Edits to an antibody Fv designed against lipid A biosynthesis lauroyl acyltransferase

The target was lipid A biosynthesis lauroyl acyltransferase from Micromonosporaceae.

Target sequence, possibly a single domain: MRDLEFLWKDVHSGGGGCPALYRTEGGYVVQGVKLDDETRQQLRQLADNEDGVFVPANVLDRLRELG

Starting Fv, with heavy (H:) and light (L:) chains each numbered sequentially: VH: QVQLVESGGGLVQPGGSLRLSCAASGFTFSDSVMSWVRQAPGKGLEWVSAIGKLGSVTYYADSVKGRFTISRDNSKNTLYLQMNSLRAEDTAVYYCARLLIKRLGGVGFGVWGQGTLVTVSS VL: QSALTQPASVSGSPGQSITISCTGTSSDVGNLYSVSWYQQHPGKAPKLMIYGDSKRPSGVSNRFSGSKSGNTASLTISGLQAGDEADYYCSSGLDSVFYQVFGTGTKVEIK

The predicted pose of the binder on its target:
Amino acid sequence: MRDLEFLWKDVHSGGGGCPALYRTEGGYVVQGVKLDDETRQQLRQLADNEDGVFVPANVLDRLRELG
Amino acid sequence: QVQLVESGGGLVQPGGSLRLSCAASGFTFSDSVMSWVRQAPGKGLEWVSAIGKLGSVTYYADSVKGRFTISRDNSKNTLYLQMNSLRAEDTAVYYCARLLIKRLGGVGFGVWGQGTLVTVSS
Amino acid sequence: QSALTQPASVSGSPGQSITISCTGTSSDVGNLYSVSWYQQHPGKAPKLMIYGDSKRPSGVSNRFSGSKSGNTASLTISGLQAGDEADYYCSSGLDSVFYQVFGTGTKVEIK
Repeated sequence: MRDLEFLWKDVHSGGGGCPALYRTEGGYVVQGVKLDDETRQQLRQLADNEDGVFVPANVLDRLRELG
Repeated sequence: QVQLVESGGGLVQPGGSLRLSCAASGFTFSDSVMSWVRQAPGKGLEWVSAIGKLGSVTYYADSVKGRFTISRDNSKNTLYLQMNSLRAEDTAVYYCARLLIKRLGGVGFGVWGQGTLVTVSS
Repeated sequence: QSALTQPASVSGSPGQSITISCTGTSSDVGNLYSVSWYQQHPGKAPKLMIYGDSKRPSGVSNRFSGSKSGNTASLTISGLQAGDEADYYCSSGLDSVFYQVFGTGTKVEIK
């Protein structure tokens, strides 16, 4: 179990249930939109315990601006 | 010694413009997230604006959005606030502040200037 | 506008403890996160007393403690001293840690 430190959500969301980024020990947790089957099938060597998500660029790009 | 020094305040008429500056020293300004925070006379603190360390991510309070522009010049260790279309309710002491961001430890304004007074009056 | 409500004033006697509350609106704002607290003496810039809900910066007395539960944060000052008479503000992130909102402020009075 990992404790999450909220950083921000997608700038275009109007309320709850939005793509977002969290920090945690050793990495990040990305909250994103589930992929459709056609997009999901393009993922390379997806393991049974793995999945991908979509996030708008601003969710990840803001990491460059942290001090 | 870590220091922030604001300048550029003064008396201005409604509808006018003013540019505030904040000179930073004693820390690596180019690694810092910076903010403006204001306080009207006898009132509480109001967050105004923030800018990321590279200057490409900016945030504004709704009360100033479209009228104020935050910017920075990392080569001069200086933060700016361009204030246009000023209103009486913009009268305040304006503080420059450094937002300290601790990985997995939270955030806080750890360094503050002494403020510069902006008075908007006819 | 502030989304965080604090009592206008709190008073206590020397040596006692007081607690200042800071409450976000429950309908529009999720739980408070990354709460910080500031002390401001008249005519002075604010000073960071607590960050990350409960962490003290170097040089801040352990008489100051912070806590958070859901949509309410608290600052407790134990062993009240004359120098604690000041205005106190909470702050929390909103939709981003870059975007901070301050509470309405609390005047602490020592009787």

All structures were computed rather than measured, so every effect on binding is a prediction.

The first candidate, L:V97F in CDR-L3, ranked worse than the starting design, which served as the reference until a candidate outranked it. L:Val97 had rested against Leu7 and Trp8 in a target strand (target residues carry no prefix). Phenylalanine kept the backbone hydrogen bond and packing with Leu7 but traded Trp8 for Glu5, suggesting that the ring could not settle where valine had.

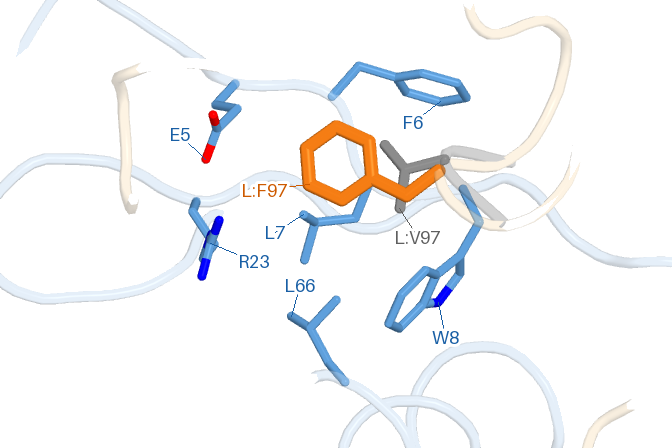
L:V97F near Glu5, Leu7 and Trp8, with the old side chain gray, the new one orange and target residues blue. In every panel, a dashed line is a polar contact in that particular model; the text follows the consensus of the predictions, so the two can differ.

H:G52I in CDR-H2 was predicted to weaken binding greatly. The glycine had only grazed Glu65 in a target helix, and with isoleucine the complex could not be modeled reliably. A branched side chain may have crowded the loop that held this glutamate.

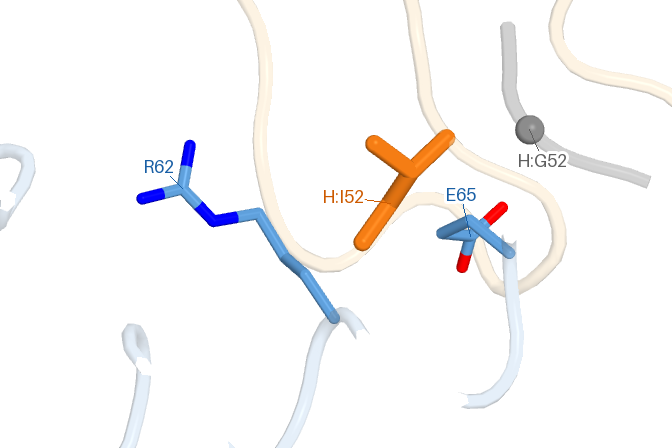
H:G52I with target Arg62 and Glu65.

Predicted binding was also sharply reduced by H:K53W, one position along. The lysine had packed against and hydrogen-bonded to both Glu65 and Leu66. No dependable pose emerged for tryptophan, whose rigid ring perhaps could not follow the helix as a flexible lysine did.

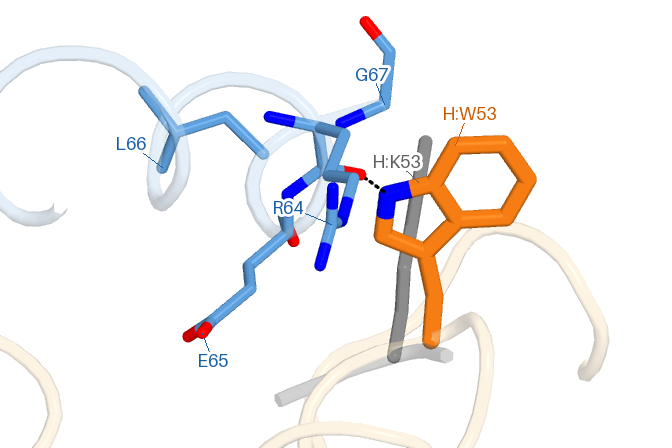
H:K53W beside target Arg64, Glu65, Leu66 and Gly67.

With H:R103Y in CDR-H3, predicted binding was essentially unchanged, and the edit was not kept. The arginine had lain against Arg23, despite their like charges, and bonded to the backbone of Thr24 and Gly27. Tyrosine preserved the packing and bonded to the Gly26 backbone instead, so relief from repulsion may have offset the lost bonds.

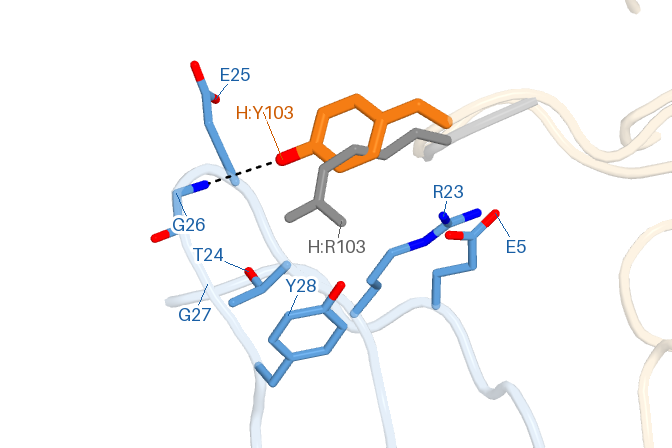
H:R103Y among target Arg23, Thr24, Gly26 and Gly27.

L:D95M in CDR-L3 ranked far worse. The aspartate had engaged Lys9 through backbone pairing, packing and a salt bridge. Methionine left the binder's placement uncertain, and this candidate alone could not distinguish lost charge from added length as the cause.

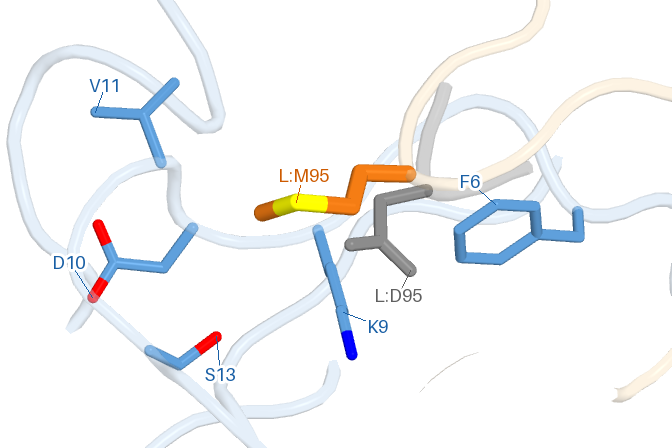
L:D95M near target Phe6, Lys9 and Asp10.

Together, H:K53G and H:Y59R in CDR-H2 and L:Y33L in CDR-L1 were expected to reduce affinity severely. In the reference, H:Lys53 held the helix end, H:Tyr59 hydrogen-bonded to Arg62 and L:Tyr33 leaned on Phe6. An arginine facing Arg62 might have been repelled, but with no trustworthy structure and several edits, none could be singled out.

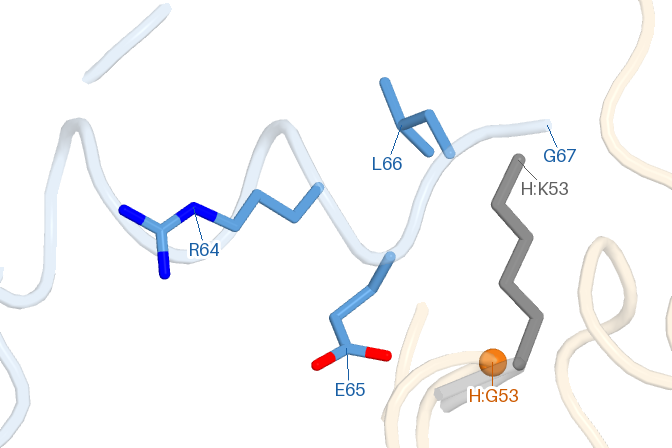
H:K53G beside target Glu65, Leu66 and Gly67.

The candidate combining H:Y59W, H:K102R and L:Y33N was far inferior by the score. It altered the partners of Arg62 and Phe6, along with a CDR-H3 lysine whose backbone had bonded to Arg23. The modeled complex was too uncertain for contacts to explain the drop.

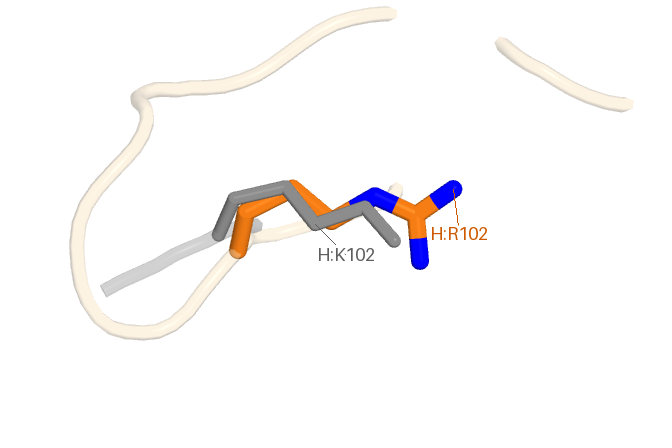
H:K102R, with no target residue near enough to draw.

Predicted binding was improved by L:Y33N together with the CDR-L3 edits L:G93I and L:V97I. L:Asn33 largely let go of Phe6, while L:Ile93 packed against that ring from a position that had made no steady contact. L:Ile97 retained valine's contacts with Leu7 and Trp8 and also reached Leu66. The added hydrophobic packing may have outweighed the loss of the H:Ile101 contact with Leu66 and the H:Lys102 bond to Arg23, though no single edit could be credited. This candidate became the reference.

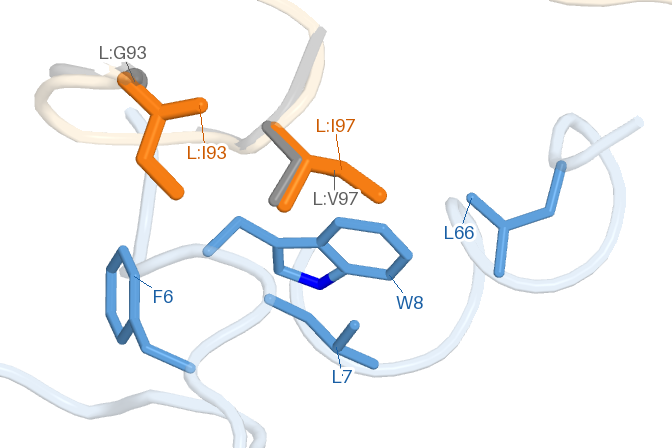
L:V97I and L:G93I with target Phe6, Leu7, Trp8 and Leu66.

H:V33H in CDR-H1 was predicted to strengthen binding. Valine had touched Leu66, whereas histidine lay against Glu65, plausibly a good partner for a polar ring. Nearby, H:Lys53 gave up part of its hold on Glu65 and moved a hydrogen bond from the backbone of Leu66 to that of Gly67. The edit was carried forward.

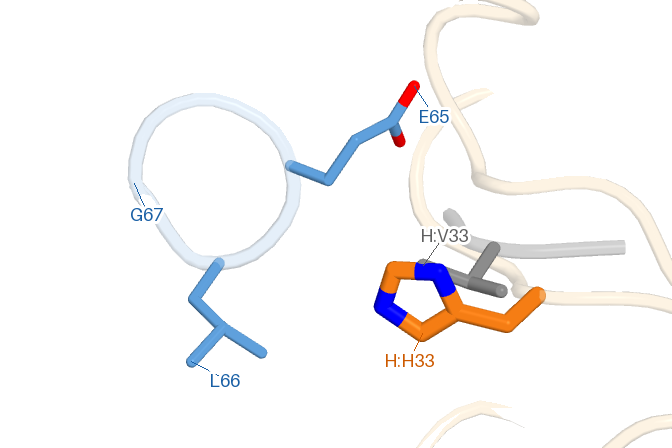
H:V33H near target Glu65, Leu66 and Gly67.

H:G52S and H:V57H in CDR-H2, combined with L:D95E, ranked far worse. Serine added a hydrogen bond and packing to Glu65, which also gained contacts from H:His33 and H:Lys53. However, H:His57 touched only Arg62 where valine had also met Glu65, and H:Gly55 lost its backbone bond to Glu65. L:Glu95 stayed against Lys9 but without the salt bridge. With gains and losses mixed, the contacts did not readily explain so large a drop.

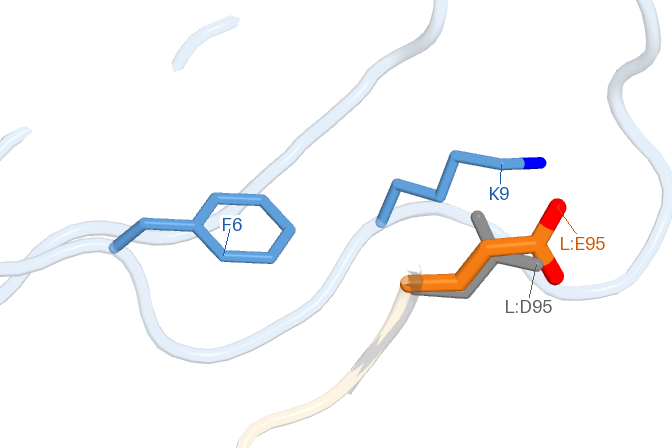
L:D95E with target Phe6 and Lys9.

L:S96R in CDR-L3 was expected to reduce affinity substantially. The serine had sat at the edge of contact with Phe6, Leu7, Trp8 and Arg62, and arginine yielded no credible pose. Crowding in that space or repulsion from Arg62 were possible causes.

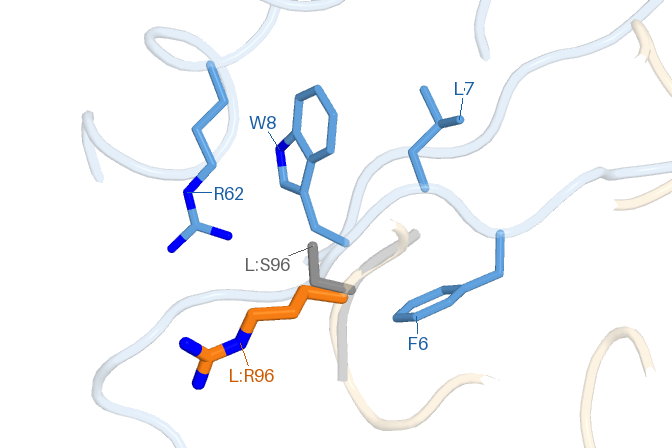
L:S96R among target Phe6, Leu7, Trp8 and Arg62.

H:L54I in CDR-H2 ranked about level with the reference and was not adopted. Both isomers packed against Arg64 and Glu65 and bonded to Glu65 through their backbone, so the position of the branch appeared to matter little.

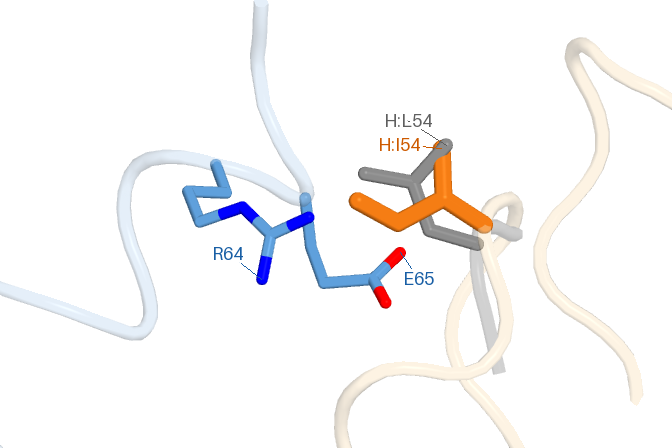
H:L54I beside target Arg64 and Glu65.

L:D95G left predicted binding about unchanged, and aspartate was retained. Glycine kept the backbone pairing with Lys9 without the packing or salt bridge, while L:Phe98 lost touch with Leu66. The salt bridge therefore seemed dispensable, making side-chain length a likelier problem than charge in the earlier methionine candidate, and possibly in the glutamate one.

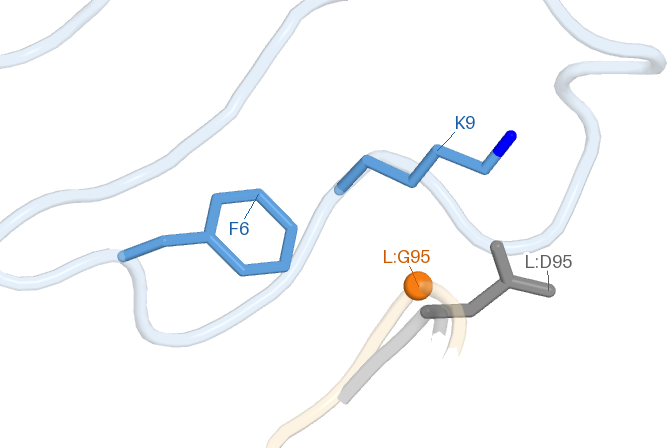
L:D95G with target Phe6 and Lys9.

L:Y99D in CDR-L3 was superior by the score. Neither side chain made steady contact with the target, so the effect was presumably indirect. CDR-H3 recovered contacts seen in the starting design, with H:Ile101 against Leu66 and the backbones of H:Gly105 and H:Gly106 bonded to Glu5. Meanwhile, L:Ile93 eased off Phe6, and L:Phe98 left Glu65 and Leu66. The smaller residue may have let the loops resettle, and it entered the reference.

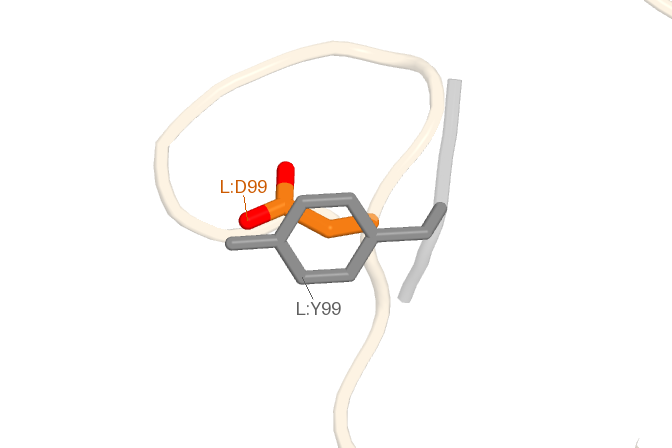
L:Y99D, with no target residue close enough to be shown.

Predicted binding was reduced by H:K53Q. Glutamine kept the backbone bond to Glu65 and packed against it, but lacked lysine's bond to the Gly67 backbone. Although H:His33 gained a bond to the Glu65 backbone, H:Gly55 and H:Ser56 lost their backbone bonds to that residue, and H:Leu54 left Arg64. The long, positive lysine may have steadied the whole loop by reaching Gly67.

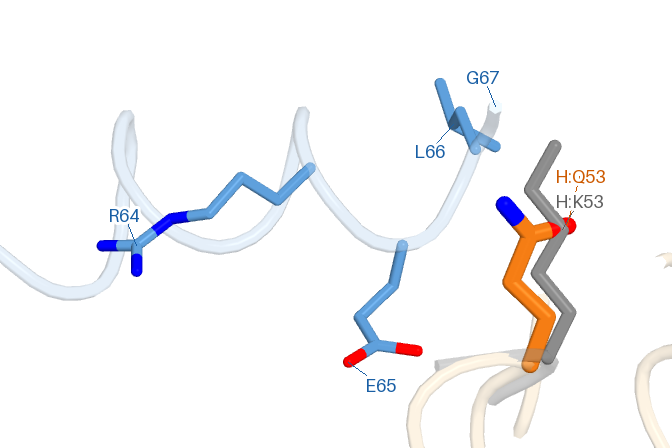
H:K53Q beside target Arg64, Glu65 and Gly67.

The reversion L:N33Y ranked worse. In the reference, the asparagine had come to hydrogen-bond with Glu5. Tyrosine returned to Phe6, as did L:Ile93, but the bonds from H:Gly105 and H:Gly106 to Glu5 disappeared, along with the L:Leu32 contact on Asp3. In this background, the polar network around Glu5 seemed worth more than extra packing on Phe6.

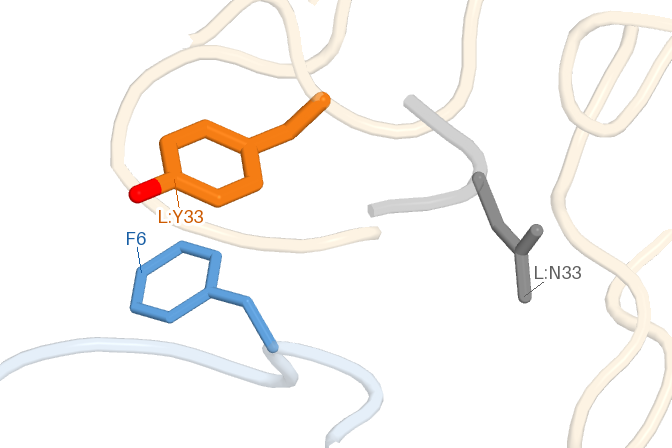
L:N33Y near target Phe6, with the old binder overlaid on the new pose.

L:I93S was predicted to weaken binding. The isoleucine by then only brushed Phe6, and serine made no lasting target contact. Yet the same glycine bonds to Glu5 and the L:Leu32 contact with Asp3 were lost, suggesting that isoleucine's hydrophobic bulk supported the neighboring loops.

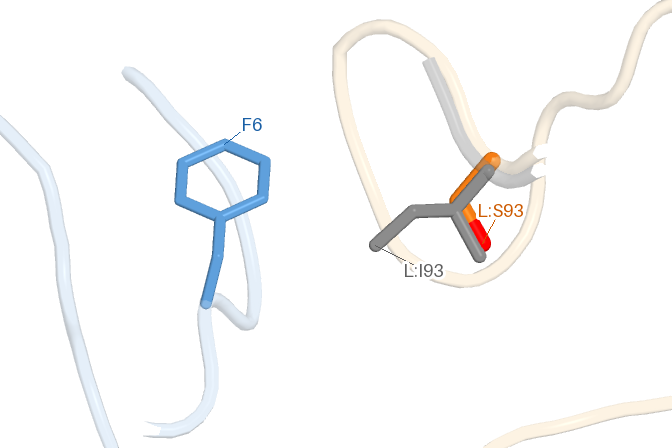
L:I93S near target Phe6.

The best design overall was the reference carrying H:V33H, L:Y33N, L:G93I, L:V97I and L:Y99D. It ranked far better than the start, and its interface was predicted with confidence.

Final Fv: VH: QVQLVESGGGLVQPGGSLRLSCAASGFTFSDSHMSWVRQAPGKGLEWVSAIGKLGSVTYYADSVKGRFTISRDNSKNTLYLQMNSLRAEDTAVYYCARLLIKRLGGVGFGVWGQGTLVTVSS VL: QSALTQPASVSGSPGQSITISCTGTSSDVGNLNSVSWYQQHPGKAPKLMIYGDSKRPSGVSNRFSGSKSGNTASLTISGLQAGDEADYYCSSILDSIFDQVFGTGTKVEIK

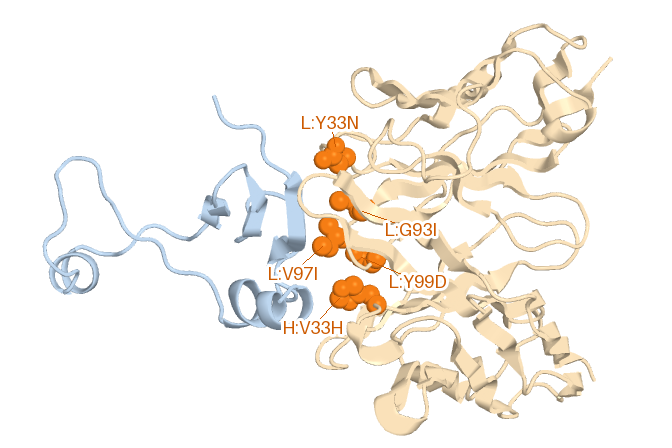
The final complex, with the target pale blue, the binder pale orange and side chains that differ from the start as orange spheres.

At the target helix, the predictions favored a CDR-H2 loop that held Glu65 through backbone hydrogen bonds from H:Lys53 to H:Ser56. Lysine was preferred at H:53 and histidine at H:33, while either leucine or isoleucine served at H:54. H:Val57 and H:Tyr59 met Arg62, though neither was edited alone.

Along the target strand, they favored backbone pairing from L:95 and L:97 to Lys9 and Leu7, with a branched aliphatic residue at L:97 against Leu7 and Trp8. Glu5 was best served by L:Asn33 and the CDR-H3 backbone, apparently supported by hydrophobic L:Ile93 and by aspartate rather than tyrosine at L:99. The salt bridge to Lys9 appeared optional, and Arg23 accepted either arginine or tyrosine at H:103. The predictions argued against added bulk at H:52, large rings at H:53 and L:97, long side chains at L:95 and arginine at L:96, and more broadly against edits that cost the binder its backbone hydrogen bonds to Glu5 or Glu65.